# A minibinder interface on RNA 2',3'-cyclic phosphodiesterase

This site on RNA 2',3'-cyclic phosphodiesterase, from an unclassified betaproteobacterium, posed a mixed chemical problem. Arginines, histidines and aromatic rings lay on its strands and loops, beside accessible backbone groups. A helical binder of 73 residues had to cover the rings while supplying partners for the polar groups it buried. All structures and binding effects described here came from calculation, not experiment.

Target sequence: MDHGRVVRLFFALWPPAKTAHALARWTHEVAHGTGGTPTANDSIHLTLAFLGEADAAKAYNAAQRVQGARHTLPIDHAEYWKHNKIVWVGPQTMPAPLAALVNQLHGSLREHGFVLEDRAFAAHITLLRKAKPPKSLLPLPRVEWPVNEMLLMRSRTSPKGSTYEPLERFPLQA

Starting binder: MAITLEEALNPEKFLKEHSKSEEIFNAYMDILRFVKEDPENEKLKKVKERFERILVLQAGDPDDLEEYEKEVF

Co-folded model of the target and the binder:
């Protein structure tokens, strides 16, 4: 029994199925000719904080004090980065409720002894990896992401890729 | 080479002078190679972890960290 070792953890937003499907459809069109690997529909997410190997109970306690607001996250910016060969999407302008949520989460994590870097957070969703430059980043569909909860996630890596397990859910305030 | 071993062992100056995602990424890849060459160096391991936290904040993805390690190790 190897249970009881610290695990690799992160906090994230997961899109509803409708949002994930719309982003996945757009990605498959962009991916033509790139040789890239689209993010699986059930793996599309926005990371809020990465903890690495960490104590899940400690992370849970830190997140319980966070009081974020429900909001809608617009997905209206797309970009290709050659240095790490990804296509990612996100909001053109950081929504104030998302910024407030991230600031509260990071503050509480620091108060609970987690090491977080003092650099700007950028909201991004990786949709395509290992890609040659796409011919065109087609116009994004109108895609809205209703944000109603934050998740504490565990990541496990295998030869097939990463798998994710939600450990806890933290509903946001109305 | 984006970062020297000497800079990686004391990265504050590098981090103050370099903020772009590409610069941090290229330095991170060099740091992985330094760790591979000296796997018992706990100071390098801490620097690696620090750069990982920066990458995720700036538009990295936690999933990608494992892939970058596979490219080196």
């Amino acid at each position: 029994m190897d249970h009881g070792r610290v695990v690799r953890l992160f906090f994230a937003l997961w899109p509803p199925a409708k949002t994930a499907h719309a982003l996945a459809r757009w990605t498959h069109e962009v991916a033509h000719g790139t040789g890239g690997t689209p993010t699986a529909n059930d793996s599309i997410h926005l990371t809020l904080a990465f903890l690495g190997e960490a104590d899940a109970a400690k992370a849970y306690n830190a997140a319980q004090r966070v009081q974020g607001a429900r909001h809608t996250l617009p997905i209206d910016h797309a970009e290709y980065w050659k240095h790490n060969k990804i296509v990612w999407v996100g909001p053109q302008t950081m929504p104030a409720p998302l910024a407030a949520l991230v600031n509260q989460l990071h503050g509480s994590l620091r108060e609970h002894g987690f090491v977080l870097e003092d650099r700007a957070f950028a909201a991004h969703i990786t949709l395509l990896r290992k890609a040659k430059p796409p011919k065109s980043l087609l116009p994004l569909p109108r895609v809205e992401w209703p944000v109603n909860e934050m998740l504490l996630m565990r990541s496990r890596t295998s030869p097939k890729g990463s798998t994710y397990e939600p450990l806890e859910r933290f509903p946001l305030q109305a | 080479m984006a970062i020297t071993l000497e800079e990686a062992l004391n990265p504050e100056k590098f981090l103050k002078e370099h903020s772009k995602s590409e610069e941090i990424f290229n330095a991170y890849m060099d740091i992985l190679r330094f760790v591979k060459e000296d796997p018992e160096n706990e100071k390098l391991k801490k620097v690696k972890e620090r750069f990982e936290r920066i990458l995720v904040l700036q538009a990295g993805d936690p999933d990608d960290l494992e892939e970058y390690e596979k490219e080196v190790f």

Each mutant carried a pair of substitutions in the binder and was compared with the incumbent, the best design up to that point.

## The His83 and Arg119 loops and the Arg8 strand

In p.Phe25Val/p.Leu65Phe, the original Phe25 had rested against target His83 and Asn84, and Leu65 against target Phe50. Predicted binding was weaker. Val25 reached only His83, and although Phe65 still met Phe50, binder Glu66 lost its salt bridge to target Arg8. Either the smaller side chain or crowding by the new ring could have been responsible.

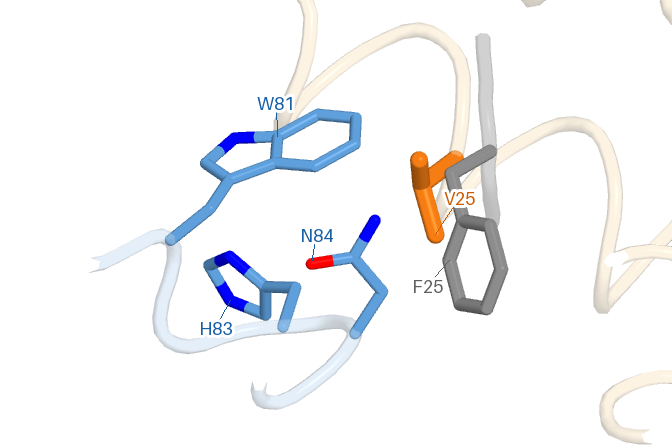
Binder p.Phe25Val, with the old side chain gray, the new one orange, and target Trp81, His83 and Asn84 blue. In every panel, a dashed line is a polar contact in that particular model; a bond that most other predictions lack is treated as absent in the text.

The mutant p.Leu57Phe/p.Glu66Val replaced a leucine that lay against target Glu117, Arg119 and Phe121, with a backbone hydrogen bond to Ala122, and a glutamate that touched target Arg8 and Thr157. The calculation disfavored it. Phe57 reached target His106 but gave up the Ala122 bond, and Val66 could not pair with Arg8. Extra nonpolar surface apparently did not repay the polar losses.

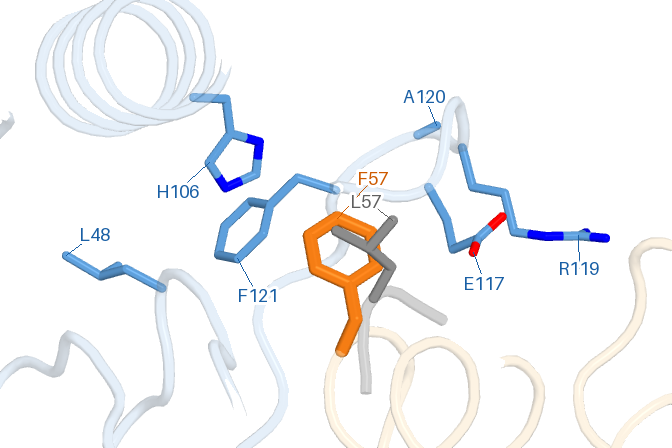
Binder p.Leu57Phe near target His106, Glu117, Arg119 and Phe121.

With p.Ser19Glu/p.Glu66His, the Arg8-bridging glutamate changed along with a serine that only grazed target Arg119. Predicted binding was essentially unchanged, and the incumbent stayed. Glu19 remained peripheral, while His66 lay against target Val6, Arg8 and Thr157 and hydrogen-bonded to Arg8. A polar partner may therefore have sufficed there without a negative charge.

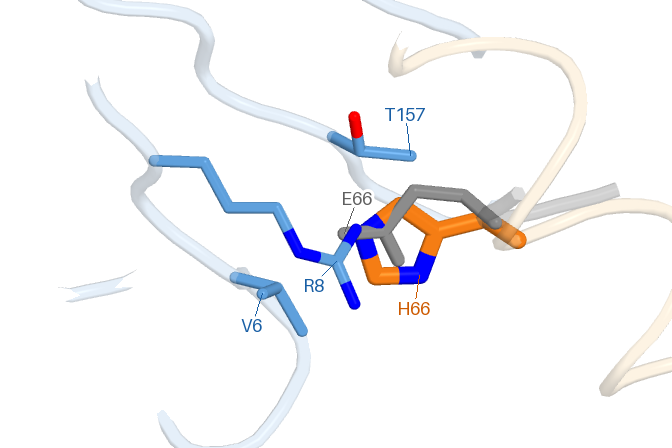
Binder p.Glu66His with target Val6, Arg8 and Thr157.

Both leucines in p.Leu15Ile/p.Leu57Val had made backbone hydrogen bonds to the target, Leu15 to Arg119 and Leu57 to Ala122. This mutant was expected to be a weaker binder. Ile15 kept its bond, but Val57 lost the other and hardly reached the loop. The short, branched side chain was the likelier cause.

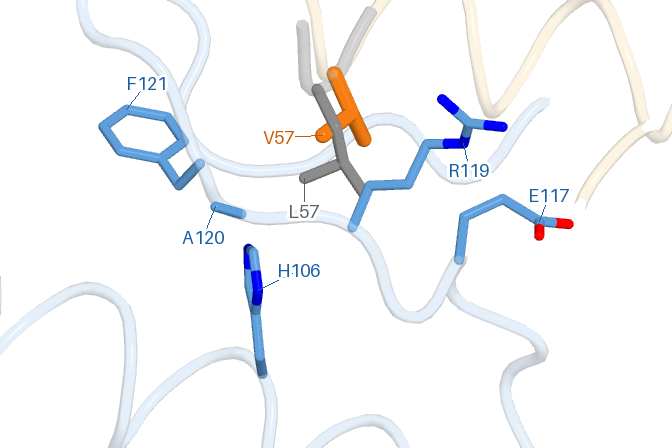
Binder p.Leu57Val beside target Glu117, Arg119, Ala120 and Phe121.

In p.Arg50His/p.Gln58Leu, Arg50 had formed a salt bridge with target Glu117, whereas Gln58 had only skirted target Trp81 and the Arg119 loop. The pair was predicted to diminish binding. His50 offered Glu117 just a hydrogen bond, Leu58 leaned on Arg119, and binder His18 lost its backbone bond to that arginine. Giving up the charge pair plausibly contributed.

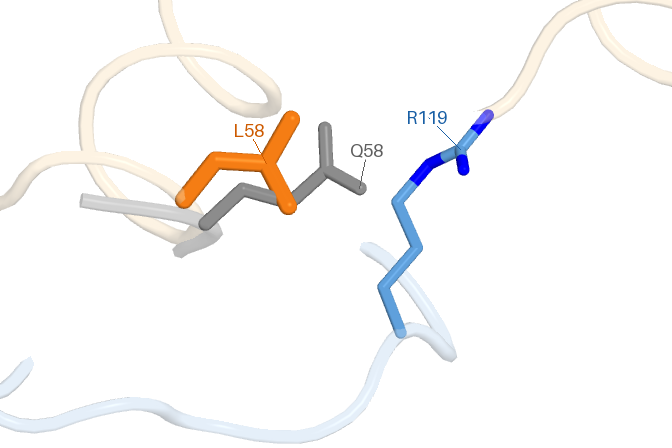
Binder p.Gln58Leu next to target Arg119.

## Around Arg129 and Tyr164

The substitutions p.Glu22Ala/p.Asp61Glu altered a contact with target His83 and a salt bridge to target Arg129, respectively. The calculation showed no real preference, so neither was kept. Ala22 still touched His83, and the longer Glu61 traded the salt bridge for hydrogen bonds to target His45, Thr47 and Thr126, perhaps an even exchange.

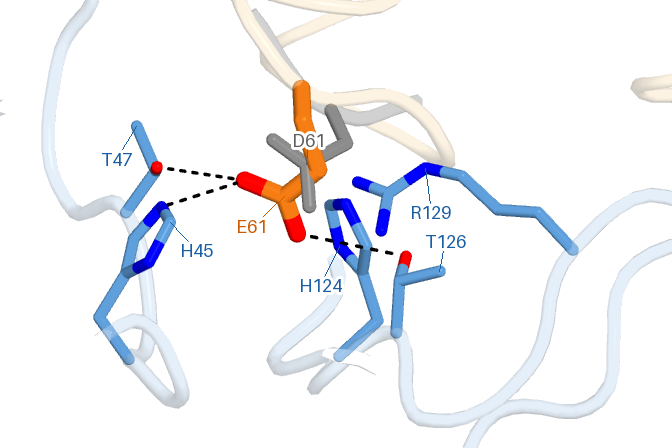
Binder p.Asp61Glu among target His45, Thr47, His124, Thr126 and Arg129.

Before p.Ser21Asn/p.Asp63Gly, Ser21 had touched target Trp81 and hydrogen-bonded to His83, while Asp63 had lain against target Tyr164 and bonded to it. Predicted binding was stronger, and this mutant became the incumbent. Asn21 made little contact, but Gly63 bonded to Tyr164 through its backbone. Binder Glu66 gained hydrogen bonds to target Ser155 and Ser162, and binder Gln58 settled against target Arg119. Removing the aspartate may have let the helix seat better, although neither substitution was tested alone.

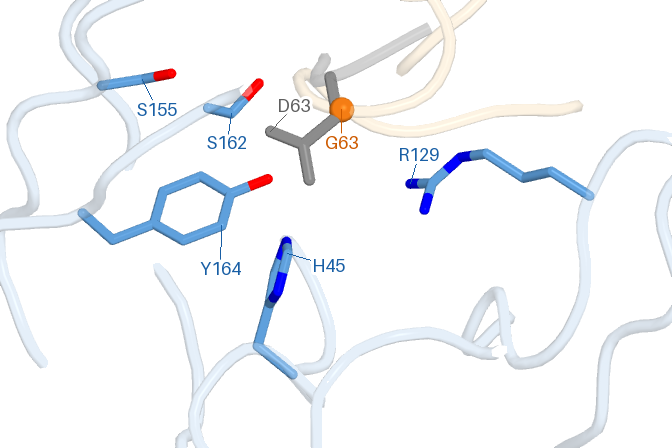
Binder p.Asp63Gly near target Arg129, Ser155, Ser162 and Tyr164.

The mutant p.Asn21Gln/p.Gly63Ser enlarged both the loosely engaged asparagine and the glycine bonded to target Tyr164. It was strongly disfavored by the calculation. Gln21 engaged target Trp81 and His83, and Ser63 bonded to target Arg129 and Tyr164, yet binder Leu57, Gln58 and Pro62 each lost packing. The new bonds may have come at the expense of overall fit, but the contacts did not account for so large a drop.

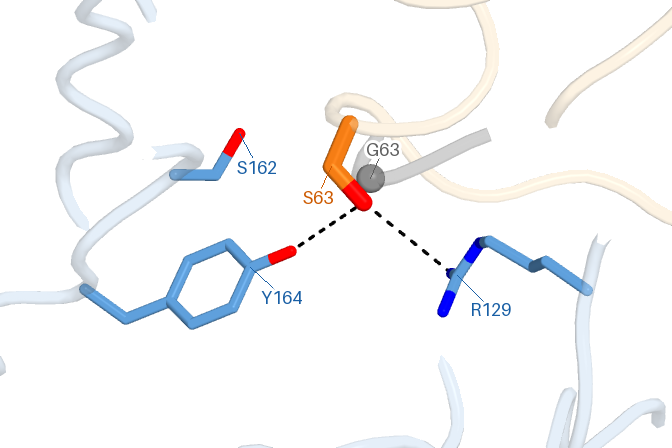
Binder p.Gly63Ser with target Arg129, Ser162 and Tyr164.

## The Arg119 loop and the rim of the site

In p.Leu57Gln/p.Ala59Phe, Leu57 had lain along the target's Arg119 loop, and Ala59 against target Trp81. Together the substitutions were expected to hurt. Gln57 hydrogen-bonded to the backbone of target Glu117 and Arg119 and preserved the Ala122 bond, while Phe59 stayed on Trp81. Binder Gly63 lost its bond to target Tyr164, and binder Glu66 its bond to Ser155. The bulky ring might have disturbed the fit, though its effect was not isolated.

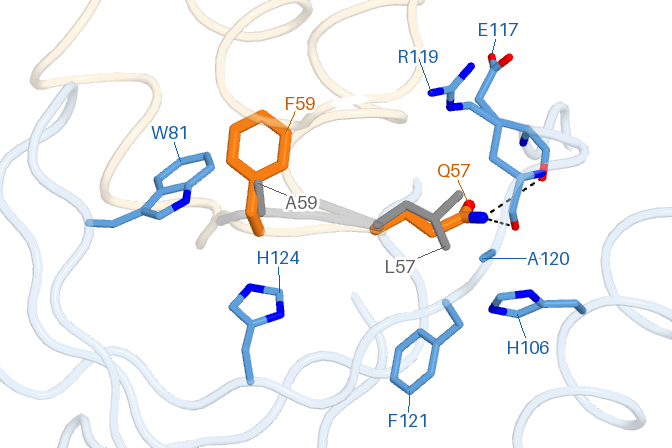
Binder p.Leu57Gln/p.Ala59Phe near target Trp81, Glu117, Arg119 and His124.

For p.Glu22Ala/p.Lys70Asp, the old residues were the glutamate on target His83 and a lysine at the fringe of target residues 158 to 161. A weaker binder was predicted. Ala22 retained its contact, and Asp70 had no consistent partner. Because Ala22 had appeared earlier in a neutral mutant, suspicion fell on the charge reversal, but the contacts offered no clear explanation.

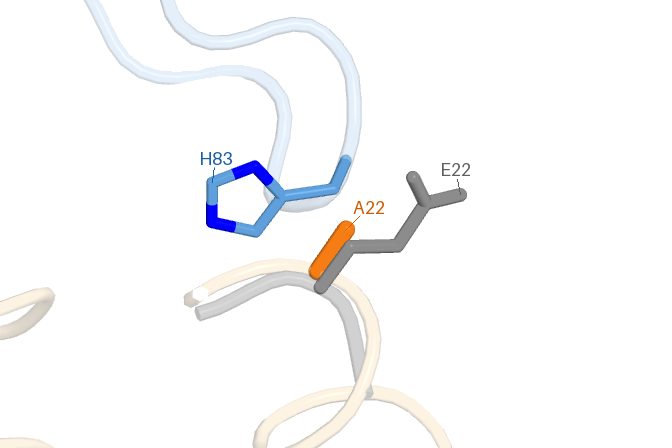
Binder p.Glu22Ala against target His83.

The pair p.Glu52Phe/p.Leu57Asn replaced a glutamate salt-bridged to target Arg8 and the leucine along the Arg119 loop. It was disfavored by the calculation. Phe52 lay against target Arg8 and Phe50, while Asn57 left the loop and bonded to the backbone of Phe50. Asparagine was perhaps too short to bridge the loop, and the Ala122 bond disappeared.

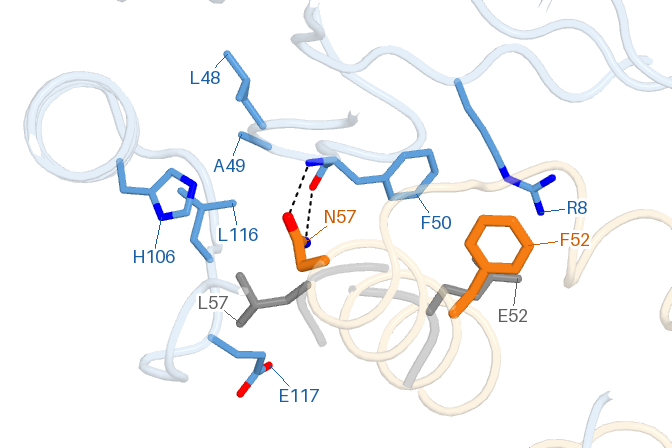
Binder p.Glu52Phe/p.Leu57Asn near target Arg8, Phe50 and Glu117.

In p.Ile24Arg/p.Glu67Gln, Ile24 had been at the edge of contact with target Arg119, and Glu67 had paired with target Lys130. Predicted binding was much weaker. Arg24 brought a positive charge up against Arg119, which lost contacts with binder Leu15 and Ile54, and neutral Gln67 scarcely reached Lys130. Repulsion and the missing salt bridge probably compounded each other.

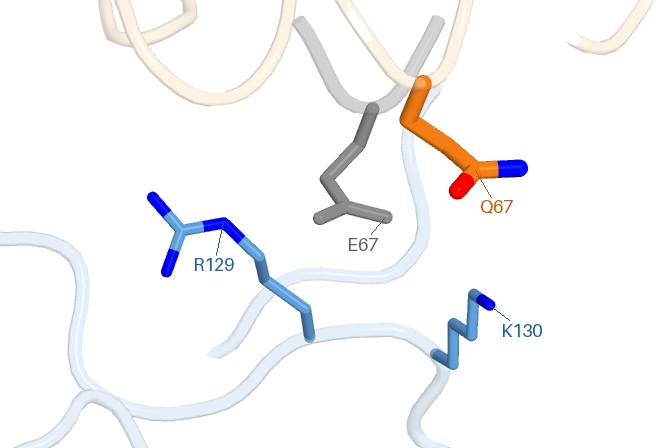
Binder p.Glu67Gln beside target Arg129 and Lys130.

The mutant p.Glu52Asp/p.Leu57Gln again changed the partner of target Arg8 and the leucine on the Arg119 loop. It was predicted to boost binding and took over as incumbent. Asp52 made only marginal contact. Gln57 bonded to the backbone of target Glu117 and Arg119, lay against Glu117 and kept the Ala122 bond, while binder Gln58 gained a hydrogen bond to Arg119. Glutamine seemed to combine leucine's reach with an amide suited to the loop backbone. Its earlier showing alongside Phe59 suggested that any benefit depended on the accompanying substitution.

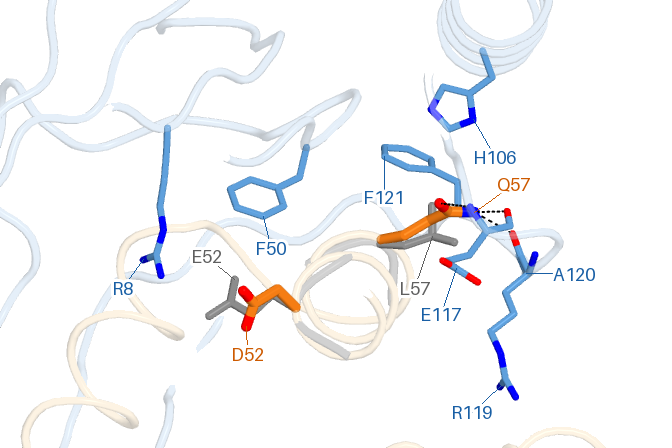
Binder p.Glu52Asp/p.Leu57Gln near target Arg8, Phe50, Glu117 and Arg119.

## The flanking charges and Phe50

Before p.Phe25Pro/p.Lys48Glu, Phe25 had covered target His83 and Asn84, and Lys48 had sat near the like charge of target Arg8. The pair was expected to hurt badly. Glu48 found a salt bridge with target Arg5, but Pro25 lost steady contact, the binder shifted, and the backbone bonds from binder Leu15 and His18 to target Arg119 vanished. Proline, which lacks the amide hydrogen a helix needs, may have distorted this segment.

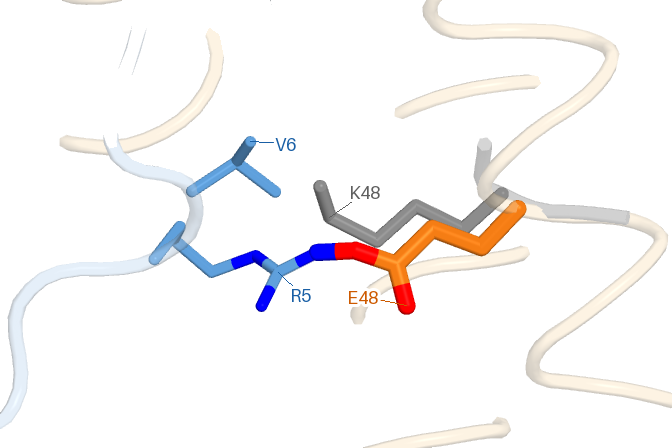
Binder p.Lys48Glu near target Arg5 and Val6, with the old binder laid onto the new pose.

In p.Arg50Asn/p.Glu66Asp, Arg50 had paired with target Glu117, and Glu66 had bonded to target Ser155 and Ser162. This was expected to be a far weaker binder. Asp66 engaged target Arg8, Thr157 and Ser162, but Asn50 lost contact, and binder Arg53 also lost its salt bridge to Glu117. As with His50, the result was consistent with a need for a long cation there.

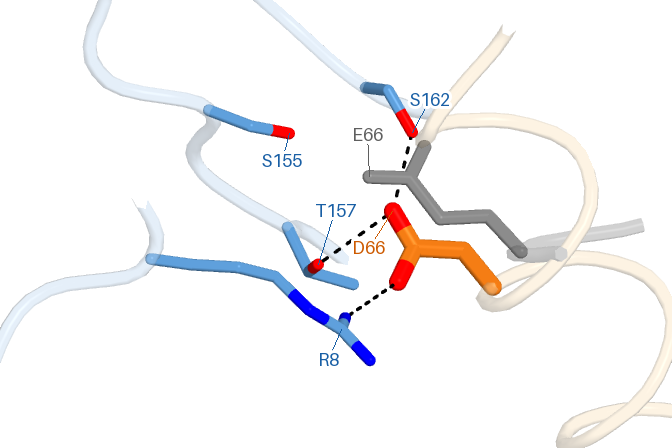
Binder p.Glu66Asp with target Arg8, Ser155, Thr157 and Ser162.

The substitutions p.Gln58Asn/p.Leu65Ala shortened a glutamine bonded to target Arg119 and the leucine on target Phe50. They were predicted to diminish binding sharply. Asn58 kept the hydrogen bond without the packing, Ala65 no longer reached the target, and binder Leu15 and His18 let go of Arg119. Uncovering Phe50 and loosening the hold on the loop were both plausible causes.

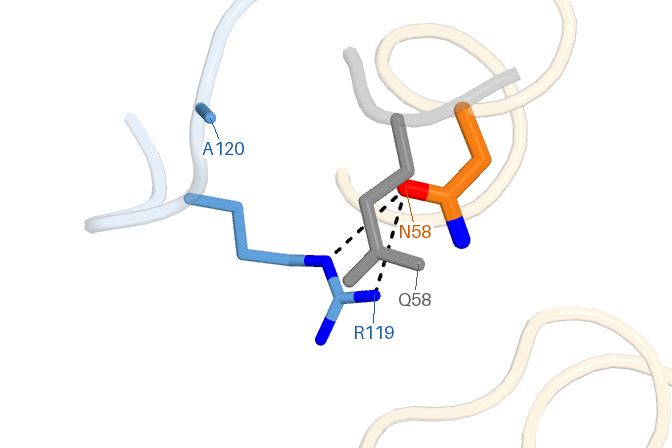
Binder p.Gln58Asn beside target Arg119 and Ala120.

In p.Glu22Asp/p.Asp64Trp, Glu22 had touched target His83, while Asp64 had lain against target Ile86, hydrogen-bonded to Thr126 and paired with Arg129. The calculation heavily disfavored the mutant. Asp22 kept its contact. Trp64 pressed against target Asn84, Ile86 and Arg129 without the polar bonds, and binder Gln57 lost its bond to target Ala122. A large ring probably fitted poorly where a small carboxylate had been.

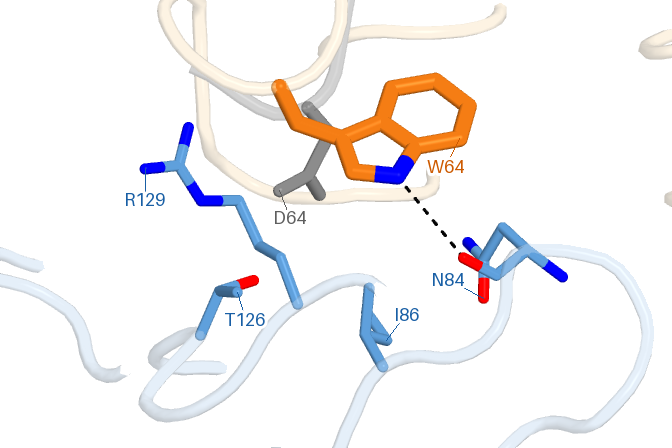
Binder p.Asp64Trp among target Asn84, Ile86, Thr126 and Arg129.

## The whole interface

The best design carried p.Ser21Asn/p.Glu52Asp/p.Leu57Gln/p.Asp63Gly. Its predicted binding was much stronger than that of the starting binder, and its interface was modelled with confidence.

Final binder: MAITLEEALNPEKFLKEHSKNEEIFNAYMDILRFVKEDPENEKLKKVKERFDRILVQQAGDPGDLEEYEKEVF

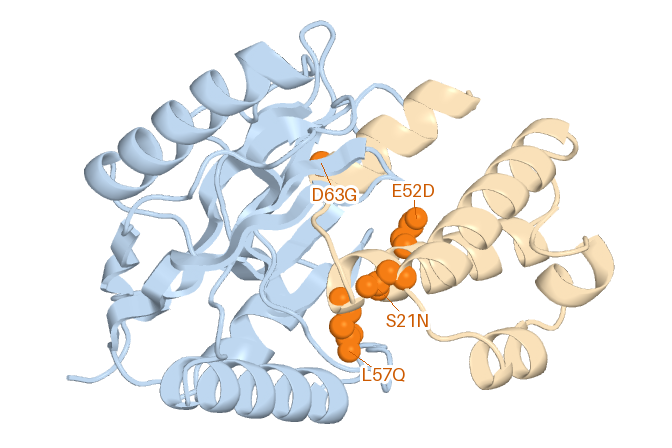
The final complex, with the target pale blue, the binder pale orange, and side chains that differ from the start as orange spheres.

Because substitutions came in pairs, preferences at single positions remained inferences. The predictions favored a firm hold on the target loop from Glu117 to Ala122. Binder Arg50 and Arg53 supplied long cations for Glu117, Gln57 met the loop backbone, and Gln58 and the backbones of Leu15 and His18 held Arg119. Phenylalanine, valine and asparagine at position 57 all forfeited the Ala122 bond.

Elsewhere, the favored design placed binder Val56, Pro62 and Leu65 over target Phe50, Ala59 against Trp81, and Phe25 against His83 and Asn84. Acidic binder residues at 61, 64 and 67 answered target Arg129 and Lys130, and Glu69 paired with target Arg8. Binder position 66 appeared to suit a polar side chain, and glycine at 63 and aspartate at 52 belonged to the favored pairs. The calculations argued against a cation beside target Arg119, proline at binder position 25, bulky rings at 59 or 64, and shortening at 50 or 65. New local contacts were a poor guide whenever established ones were lost elsewhere.